Q: The target is bovine StAR-related lipid transfer protein 5 (STARD5): MDLATAAQVSEAVAEKMLQYRRDKSGWKICREGNGVSVSWRPSVEFPGNLYKGEGIVNGTPEQVWDCVKPLAGTLRAQWDENVNSFEIIESLTDTLLFSRTTTPSAVMKLISPRDFVDLILVRTYEDGTISSNAANVEHPSCPPNPAYVRGFNHPCGCFCEPLPGEPNKTSLVTFFQTDLSGYLPQSVVDSFFPRSMAGFYANLEKAVKKFFG

The starting antibody Fv, numbered sequentially along each chain, is: VH: QVQLQESGPGLVRPSQTLSLTCTVSGYSISSGYQWSWVRQPPGRGLEWIGYIYYRGSTTYNPSLKSRVTMLRDTSKNQFSLRLSSVTAADTAVYYCARLTVTYYGTVYFDYWGQGSLVTVSS VL: DIQMTQSPSSLSASVGDRVTITCRASQDISSYLNWYQQKPGKAPKLLIYIASSLESGVPSRFSGSGSGTDFTFTISSLQPEDIATYYCQQTWSNPGTFGQGTKVEIK

A model of the two together, with the target as the first chain:
Amino acid sequence: MDLATAAQVSEAVAEKMLQYRRDKSGWKICREGNGVSVSWRPSVEFPGNLYKGEGIVNGTPEQVWDCVKPLAGTLRAQWDENVNSFEIIESLTDTLLFSRTTTPSAVMKLISPRDFVDLILVRTYEDGTISSNAANVEHPSCPPNPAYVRGFNHPCGCFCEPLPGEPNKTSLVTFFQTDLSGYLPQSVVDSFFPRSMAGFYANLEKAVKKFFG
Amino acid sequence: QVQLQESGPGLVRPSQTLSLTCTVSGYSISSGYQWSWVRQPPGRGLEWIGYIYYRGSTTYNPSLKSRVTMLRDTSKNQFSLRLSSVTAADTAVYYCARLTVTYYGTVYFDYWGQGSLVTVSS
Amino acid sequence: DIQMTQSPSSLSASVGDRVTITCRASQDISSYLNWYQQKPGKAPKLLIYIASSLESGVPSRFSGSGSGTDFTFTISSLQPEDIATYYCQQTWSNPGTFGQGTKVEIK
Repeated sequence: MDLATAAQVSEAVAEKMLQYRRDKSGWKICREGNGVSVSWRPSVEFPGNLYKGEGIVNGTPEQVWDCVKPLAGTLRAQWDENVNSFEIIESLTDTLLFSRTTTPSAVMKLISPRDFVDLILVRTYEDGTISSNAANVEHPSCPPNPAYVRGFNHPCGCFCEPLPGEPNKTSLVTFFQTDLSGYLPQSVVDSFFPRSMAGFYANLEKAVKKFFG
Repeated sequence: QVQLQESGPGLVRPSQTLSLTCTVSGYSISSGYQWSWVRQPPGRGLEWIGYIYYRGSTTYNPSLKSRVTMLRDTSKNQFSLRLSSVTAADTAVYYCARLTVTYYGTVYFDYWGQGSLVTVSS
Repeated sequence: DIQMTQSPSSLSASVGDRVTITCRASQDISSYLNWYQQKPGKAPKLLIYIASSLESGVPSRFSGSGSGTDFTFTISSLQPEDIATYYCQQTWSNPGTFGQGTKVEIK
């Protein structure tokens, strides 16, 4: 995929992410506590759910971004229990790249390890917000690997937002709609994503303190 | 319903400029998509020429880039092709088409005009 | 440019026959391949995108498969209205190149 095509594909993903961020209707809360909420609605992309995580993280936007960014130098795999590895396959620009992410087994090994190949765009906004915007793509350097079930990310990512007047706190809004593929019971899938998203925020809070505290 | 319609002269002399206009109905060309020209020489395959992005930037086939200009008139919901210094090799049916670029690397032409034959002959 | 080679250049088959057309790319294009149908005197129409995804409103007798360099388009049961020329197109790199076409006729 050349730069011009990848830029346009990734912009379509980013525009969809903005639509999700701006739409306040249709969300059902499925998990709430400790300053974090997880909400869902049916995905329009596949027969599954779109999940939204919302929480305030104790850290500067730069510190939080360093922990979550899908870019070179990220700390993500060091603390996120759902990310076994993050590999940059090809960089088209500093903010537009192809990645492969692997996950460990989950739910008492009921969910075997997955790999994901995504095109990723990072945007910055005038208010200091940084967003990551990702969706599944194929890449010739990353054919299906028998050691993993190939997962499929529909438009997903996060918005890492400064809080006015609170330089040491960050609003992090996450969106997640993933087809794990394979034959998994729906009850397992429906319980896994909300729990993992809540755990993500708890582990992120610890990670920011560990790396920057 | 989205419809595209080509218009312009069917005969152009060698070394002159080929000019075509595509009129779009059912969708505003400034609201989305990439608005494209594709040509098909008689008895031959299809060749992409270029597109205008809905925000106004252009991308051209590198083999034609030195001779191609594309413009749009958003008030008339039209986009146009100019191909300079034509030869007999530029004789073709010229289609305007809407290029869809979505997530997952999806790129395709979903709506086409009916085509306009342009003959380059002295 | 990535060259796309279709086989055969033409074929003739009976109504109800299974028809298979192949497309080969000069380099690995992953699954970034489309199939179009062009009926005589008409503009092309998208049938299949991303190698195997059927466009809305396209009959289920049409299918596509493949990845990398070798791709296949299939009509499971040829119908009289399927008389057309079929084109593949790669969309991995600019310019998005088309195959030379395969003309399908009824015996």

A: Every structure described here, and every gain, loss or tie in binding, is a computational estimate rather than a measurement.

Q: Heavy-chain Q34 hydrogen-bonds to and rests against target Q8, while light-chain G96 has no stable contact. Is binding lost with heavy-chain Q34H plus light-chain G96W?

A: Yes, predicted binding declines sharply, and no reliable bound arrangement emerges. The added rings may crowd the interface, but neither swap can be blamed alone.

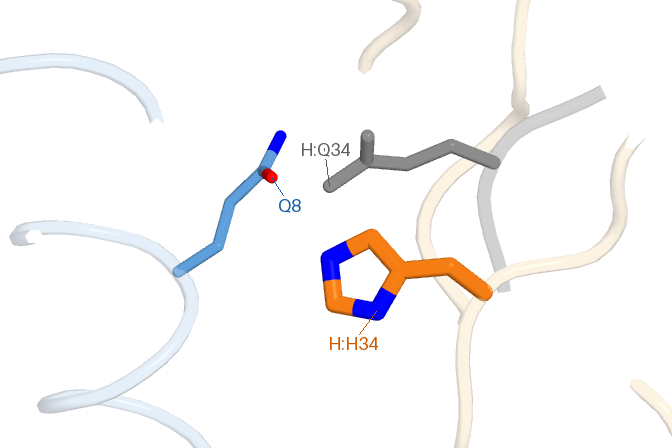
Heavy-chain Q34H beside target Q8, with the old side chain gray, the new one orange and target residues blue. In every panel, a dashed line is a polar contact in that particular model; a bond that most other predictions lack is treated as absent in the text.

Q: Heavy-chain Y53 grazes target Q8, and heavy-chain V101 sits against Q8 and V9. How does a candidate with Y53N and V101L rank against the start?

A: The start is predicted to bind far more strongly. The candidate cannot be placed with confidence, so its contacts offer no explanation.

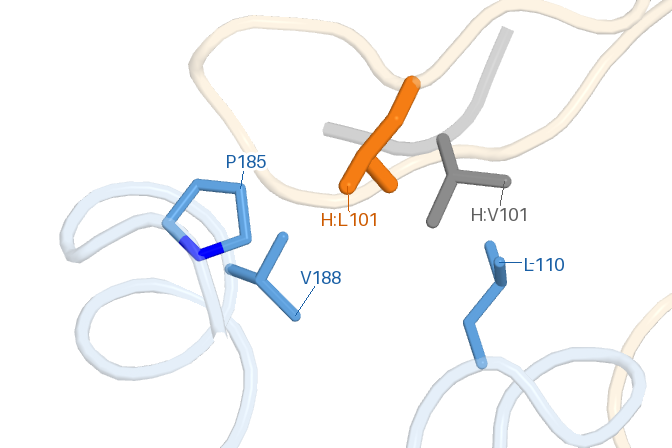
Heavy-chain V101L with target L110, P185 and V188, the old binder overlaid on the new pose.

Q: Heavy-chain Y103 lies against target A12, V13, K16, E45 and P155. Will the target be bound less tightly after Y103F, together with G96Y at that contact-free light-chain glycine?

A: No, much more tightly by prediction, making this the best design so far. Heavy-chain F103 keeps the same neighbours, light-chain Y96 hydrogen-bonds to target T5, and heavy-chain R55 gains a salt bridge to target E11. Tyrosine plausibly spans a gap that glycine leaves open, though the swaps share the credit.

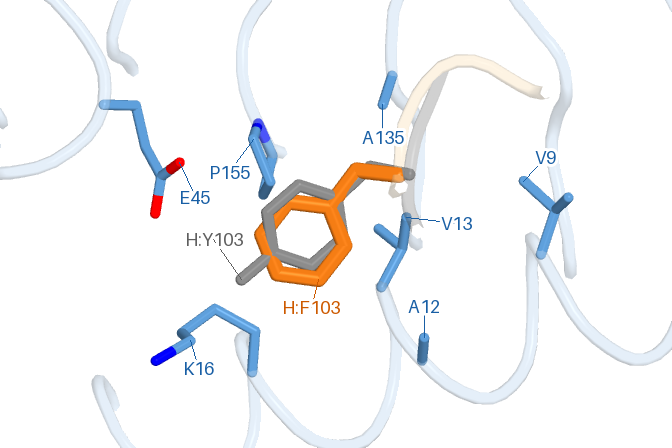
Heavy-chain Y103F among target V9, A12, V13, K16, E45, A135 and P155.

Q: Light-chain N94 only brushes target D2. Would N94S be worth keeping?

A: Not especially; predicted binding barely changes, so asparagine stays. Serine hydrogen-bonds to D2, but some heavy-chain contacts with target Q8 and E11 disappear, perhaps cancelling the benefit.

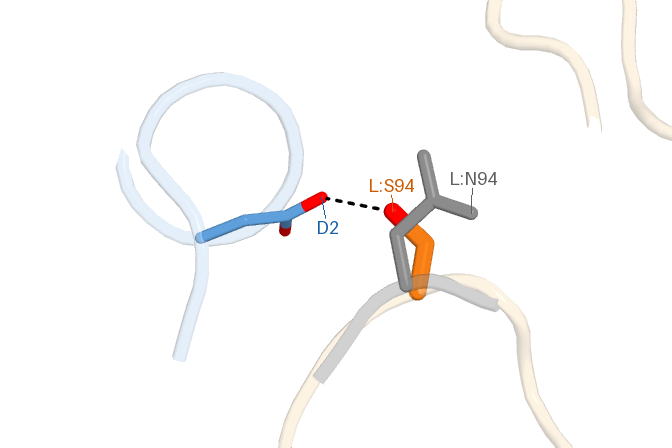
Light-chain N94S beside target D2.

Q: Is binding lost with light-chain N94V, at that same spot by target D2?

A: Yes, computed binding falls steeply, with no trustworthy placement on the target. Valine's side chain cannot hydrogen-bond, which may make it a poor neighbour for aspartate.

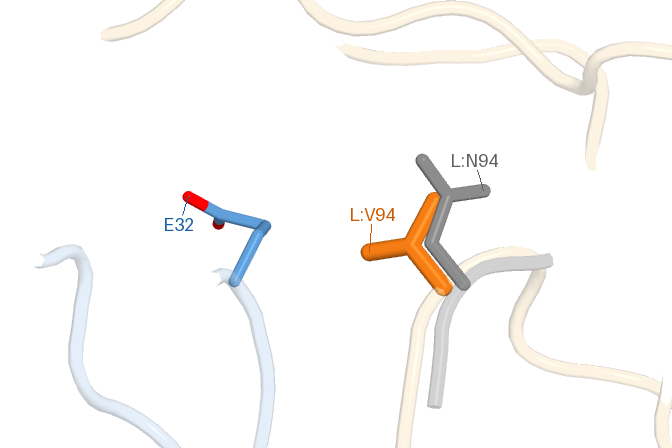
Light-chain N94V with target E32, the old binder overlaid on the new pose.

Q: Heavy-chain V101 now rests on target V9. Which binds more strongly, V101R or the best design so far?

A: The best design so far, by a wide predicted margin. The candidate's binding position is uncertain. Since the earlier candidate with leucine here also fares badly, the site may have room only for a compact side chain.

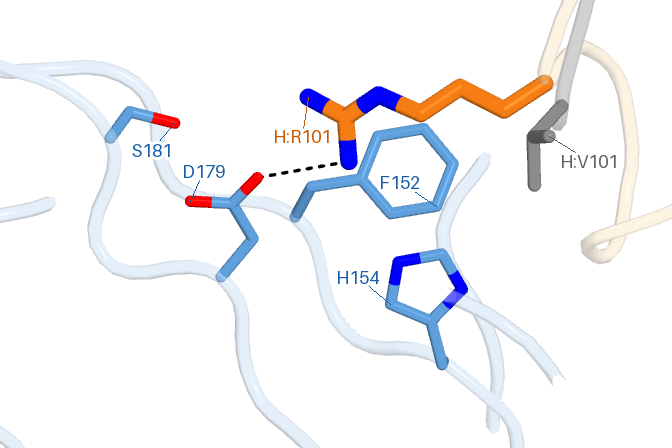
Heavy-chain V101R with target F152, H154, D179 and S181, the old binder overlaid on the new pose.

Q: Light-chain S31 hydrogen-bonds to target E138 through both backbone and side chain. Will the target be bound less tightly after S31Y?

A: Yes, far less tightly in the prediction, which yields no convincing complex. A bulky ring probably cannot reproduce serine's close approach to the glutamate.

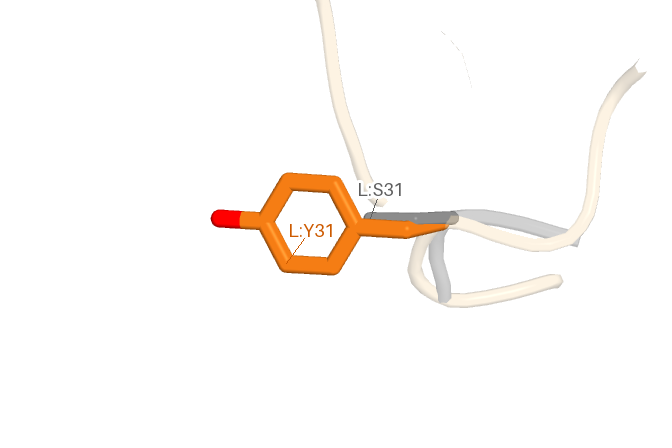
Light-chain S31Y, the old binder overlaid on the new pose.

Q: Returning to light-chain N94 and its faint contact with target D2, would N94T be worth keeping?

A: Yes, predicted binding improves, and the swap is carried forward. Threonine hydrogen-bonds to D2 through backbone and side chain, and light-chain S93 settles against D2 too. Serine offers a hydroxyl and valine a branch, yet neither helps, so the advantage may lie in having both.

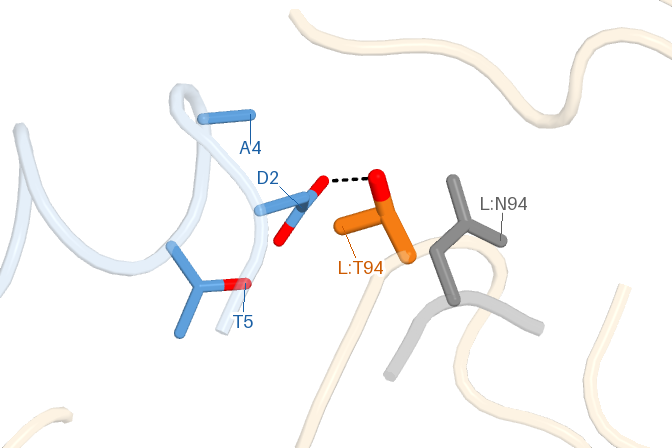
Light-chain N94T with target D2, A4 and T5.

Q: Light-chain D28 touches target P140, and light-chain W92 covers M1, H139 and P140. Is binding lost with D28L plus W92L?

A: Yes, modelled binding declines. Light-chain L28 hardly reaches P140, while L92 keeps M1 and P140 but loses H139. Heavy-chain contacts also shift. Thinner coverage of this target loop may be the cost, and both swaps are left behind.

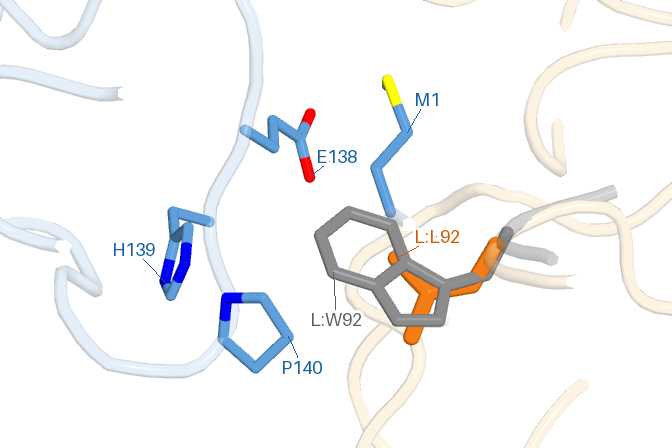
Light-chain W92L with target M1, E138, H139 and P140.

Q: Heavy-chain Q34 still hydrogen-bonds to target Q8, and light-chain W92 still covers its patch. How does Q34L plus W92M rank against the best design so far?

A: They look equivalent in predicted binding, so nothing is adopted. Leucine replaces the hydrogen bond with packing against Q8. Methionine holds target M1 and P140 without H139, and light-chain Y32 gains contact with M1. Losing H139 is apparently tolerable here, so it may not explain the previous decline by itself.

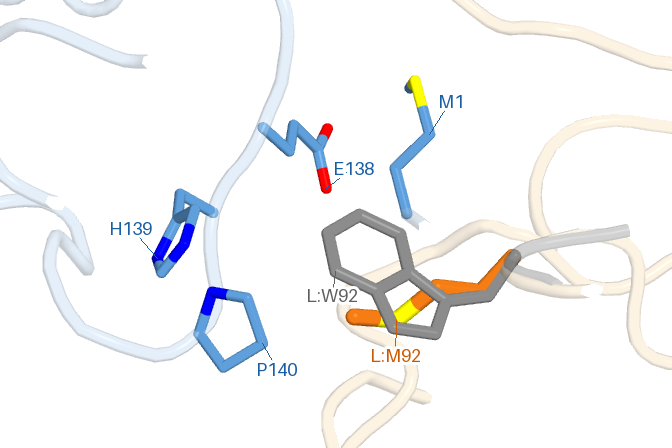
Light-chain W92M with target M1, E138, H139 and P140.

Q: Light-chain I50 just skims target E138. Will the target be bound less tightly after I50R, paired with heavy-chain Q34S at the position bonded to target Q8?

A: No, it is expected to be bound more tightly, and both swaps join the best design so far. Arginine forms a salt bridge with E138. Serine keeps the hydrogen bond to Q8, and heavy-chain Y51 adds its own. Charge pairing is a likely contributor, though neither swap is tested alone.

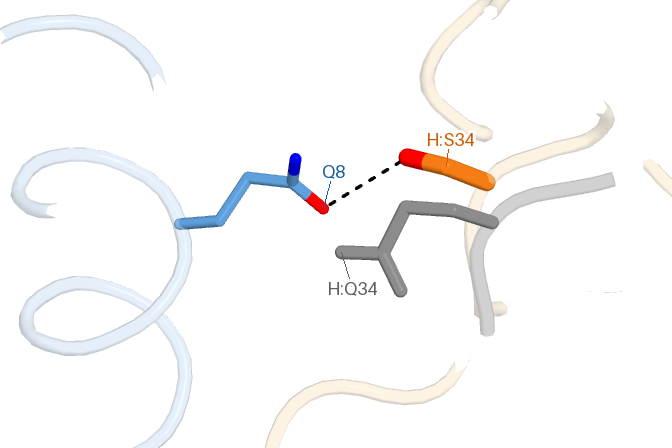
Heavy-chain Q34S beside target Q8.

Q: Heavy-chain F103 contacts target A12, V13, K16, E45 and P155. Heavy-chain Y104 nestles among target A135, N136, F152, H154 and P155, hydrogen-bonding to H154. Would F103E plus Y104I be worth keeping?

A: No, predicted binding drops heavily. The glutamate sits near the like charge of target E45, and isoleucine retains only F152. Repulsion and lost aromatic packing probably both matter.

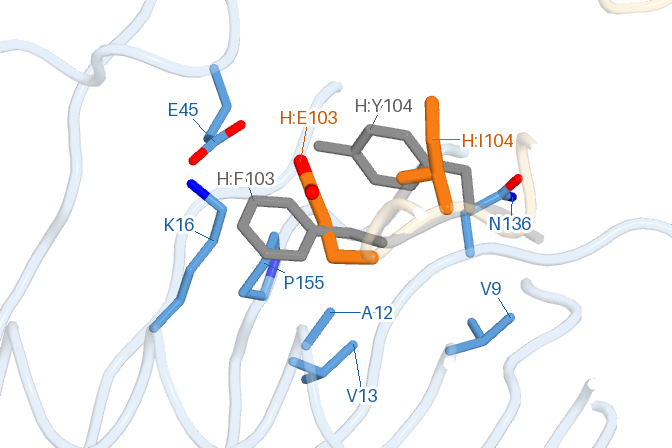
Heavy-chain F103E and Y104I with target V9, A12, V13, K16, E45, N136 and P155.

Q: Heavy-chain T59 lightly touches target A4, and light-chain R50 pairs with target E138. Is binding lost with T59I plus R50Y?

A: Yes, though the computed decline is slight; the best design so far stands. Isoleucine fits against A4, while tyrosine leans on E138 and hydrogen-bonds to it. These may not quite repay the loss of the salt bridge and of light-chain S93's hydrogen bond to target D2.

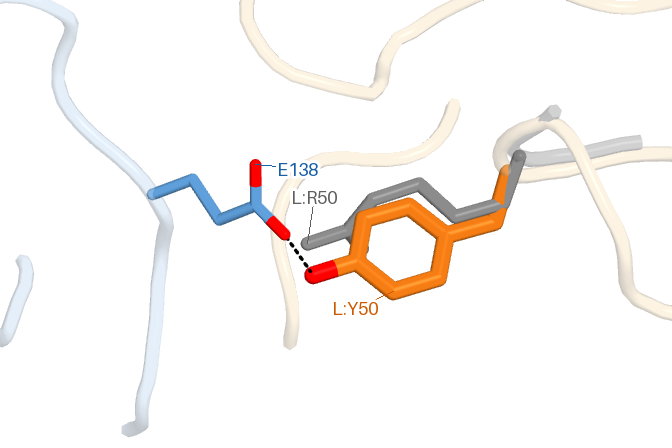
Light-chain R50Y beside target E138.

Q: Light-chain S31 and Y96 hydrogen-bond to target E138 and T5, respectively. Which binds more strongly, S31K plus Y96L or the best design so far?

A: The best design so far is predicted to be much stronger. Neither new residue keeps a stable contact, and light-chain R50 loses its salt bridge. A positive charge near E138 seems insufficient without the geometry to pair, although losing the T5 bond may also contribute.

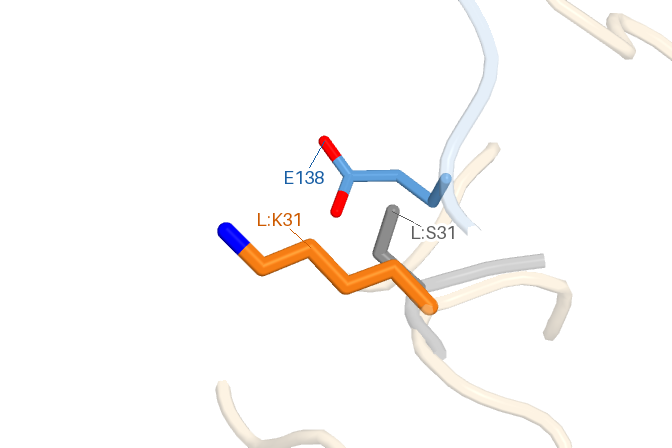
Light-chain S31K with target E138.

Q: Which design ranks highest overall?

A: The one carrying heavy-chain Q34S and Y103F with light-chain I50R, N94T and G96Y. It is predicted to bind far better than the start, with a confidently modelled interface: VH: QVQLQESGPGLVRPSQTLSLTCTVSGYSISSGYSWSWVRQPPGRGLEWIGYIYYRGSTTYNPSLKSRVTMLRDTSKNQFSLRLSSVTAADTAVYYCARLTVTFYGTVYFDYWGQGSLVTVSS VL: DIQMTQSPSSLSASVGDRVTITCRASQDISSYLNWYQQKPGKAPKLLIYRASSLESGVPSRFSGSGSGTDFTFTISSLQPEDIATYYCQQTWSTPYTFGQGTKVEIK

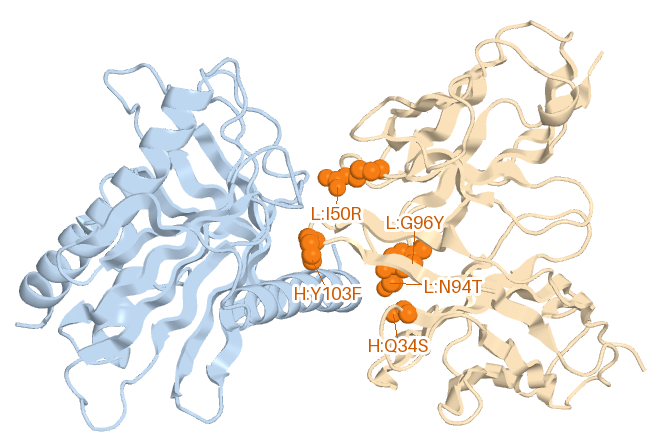
The whole final complex, with the target pale blue, the binder pale orange and side chains that differ from the start as orange spheres.

Q: What does this target want from a binder?

A: On the heavy chain, the predictions favor aromatic rings at 103 and 104, spread across the target's A12 to K16 helix and the patch around P155. They favor compact valine at 101 against target Q8 and V9. Heavy-chain S34 and Y51 supply hydrogen bonds to Q8, while Y53 and R55 meet target E11 and E15.

On the light chain, they favor surrounding target E138 with a small serine at 31, tyrosine at 32 and a positive arginine at 50. Threonine at 94 suits target D2, tyrosine at 96 reaches target T5, and a large hydrophobic side chain at 92 covers target M1 and P140.

They disfavor longer side chains at heavy-chain 101, bulk at light-chain 31 and valine at light-chain 94. On the evidence of paired swaps only, they also argue against an acid facing target E45 and against giving up the ring at heavy-chain 104.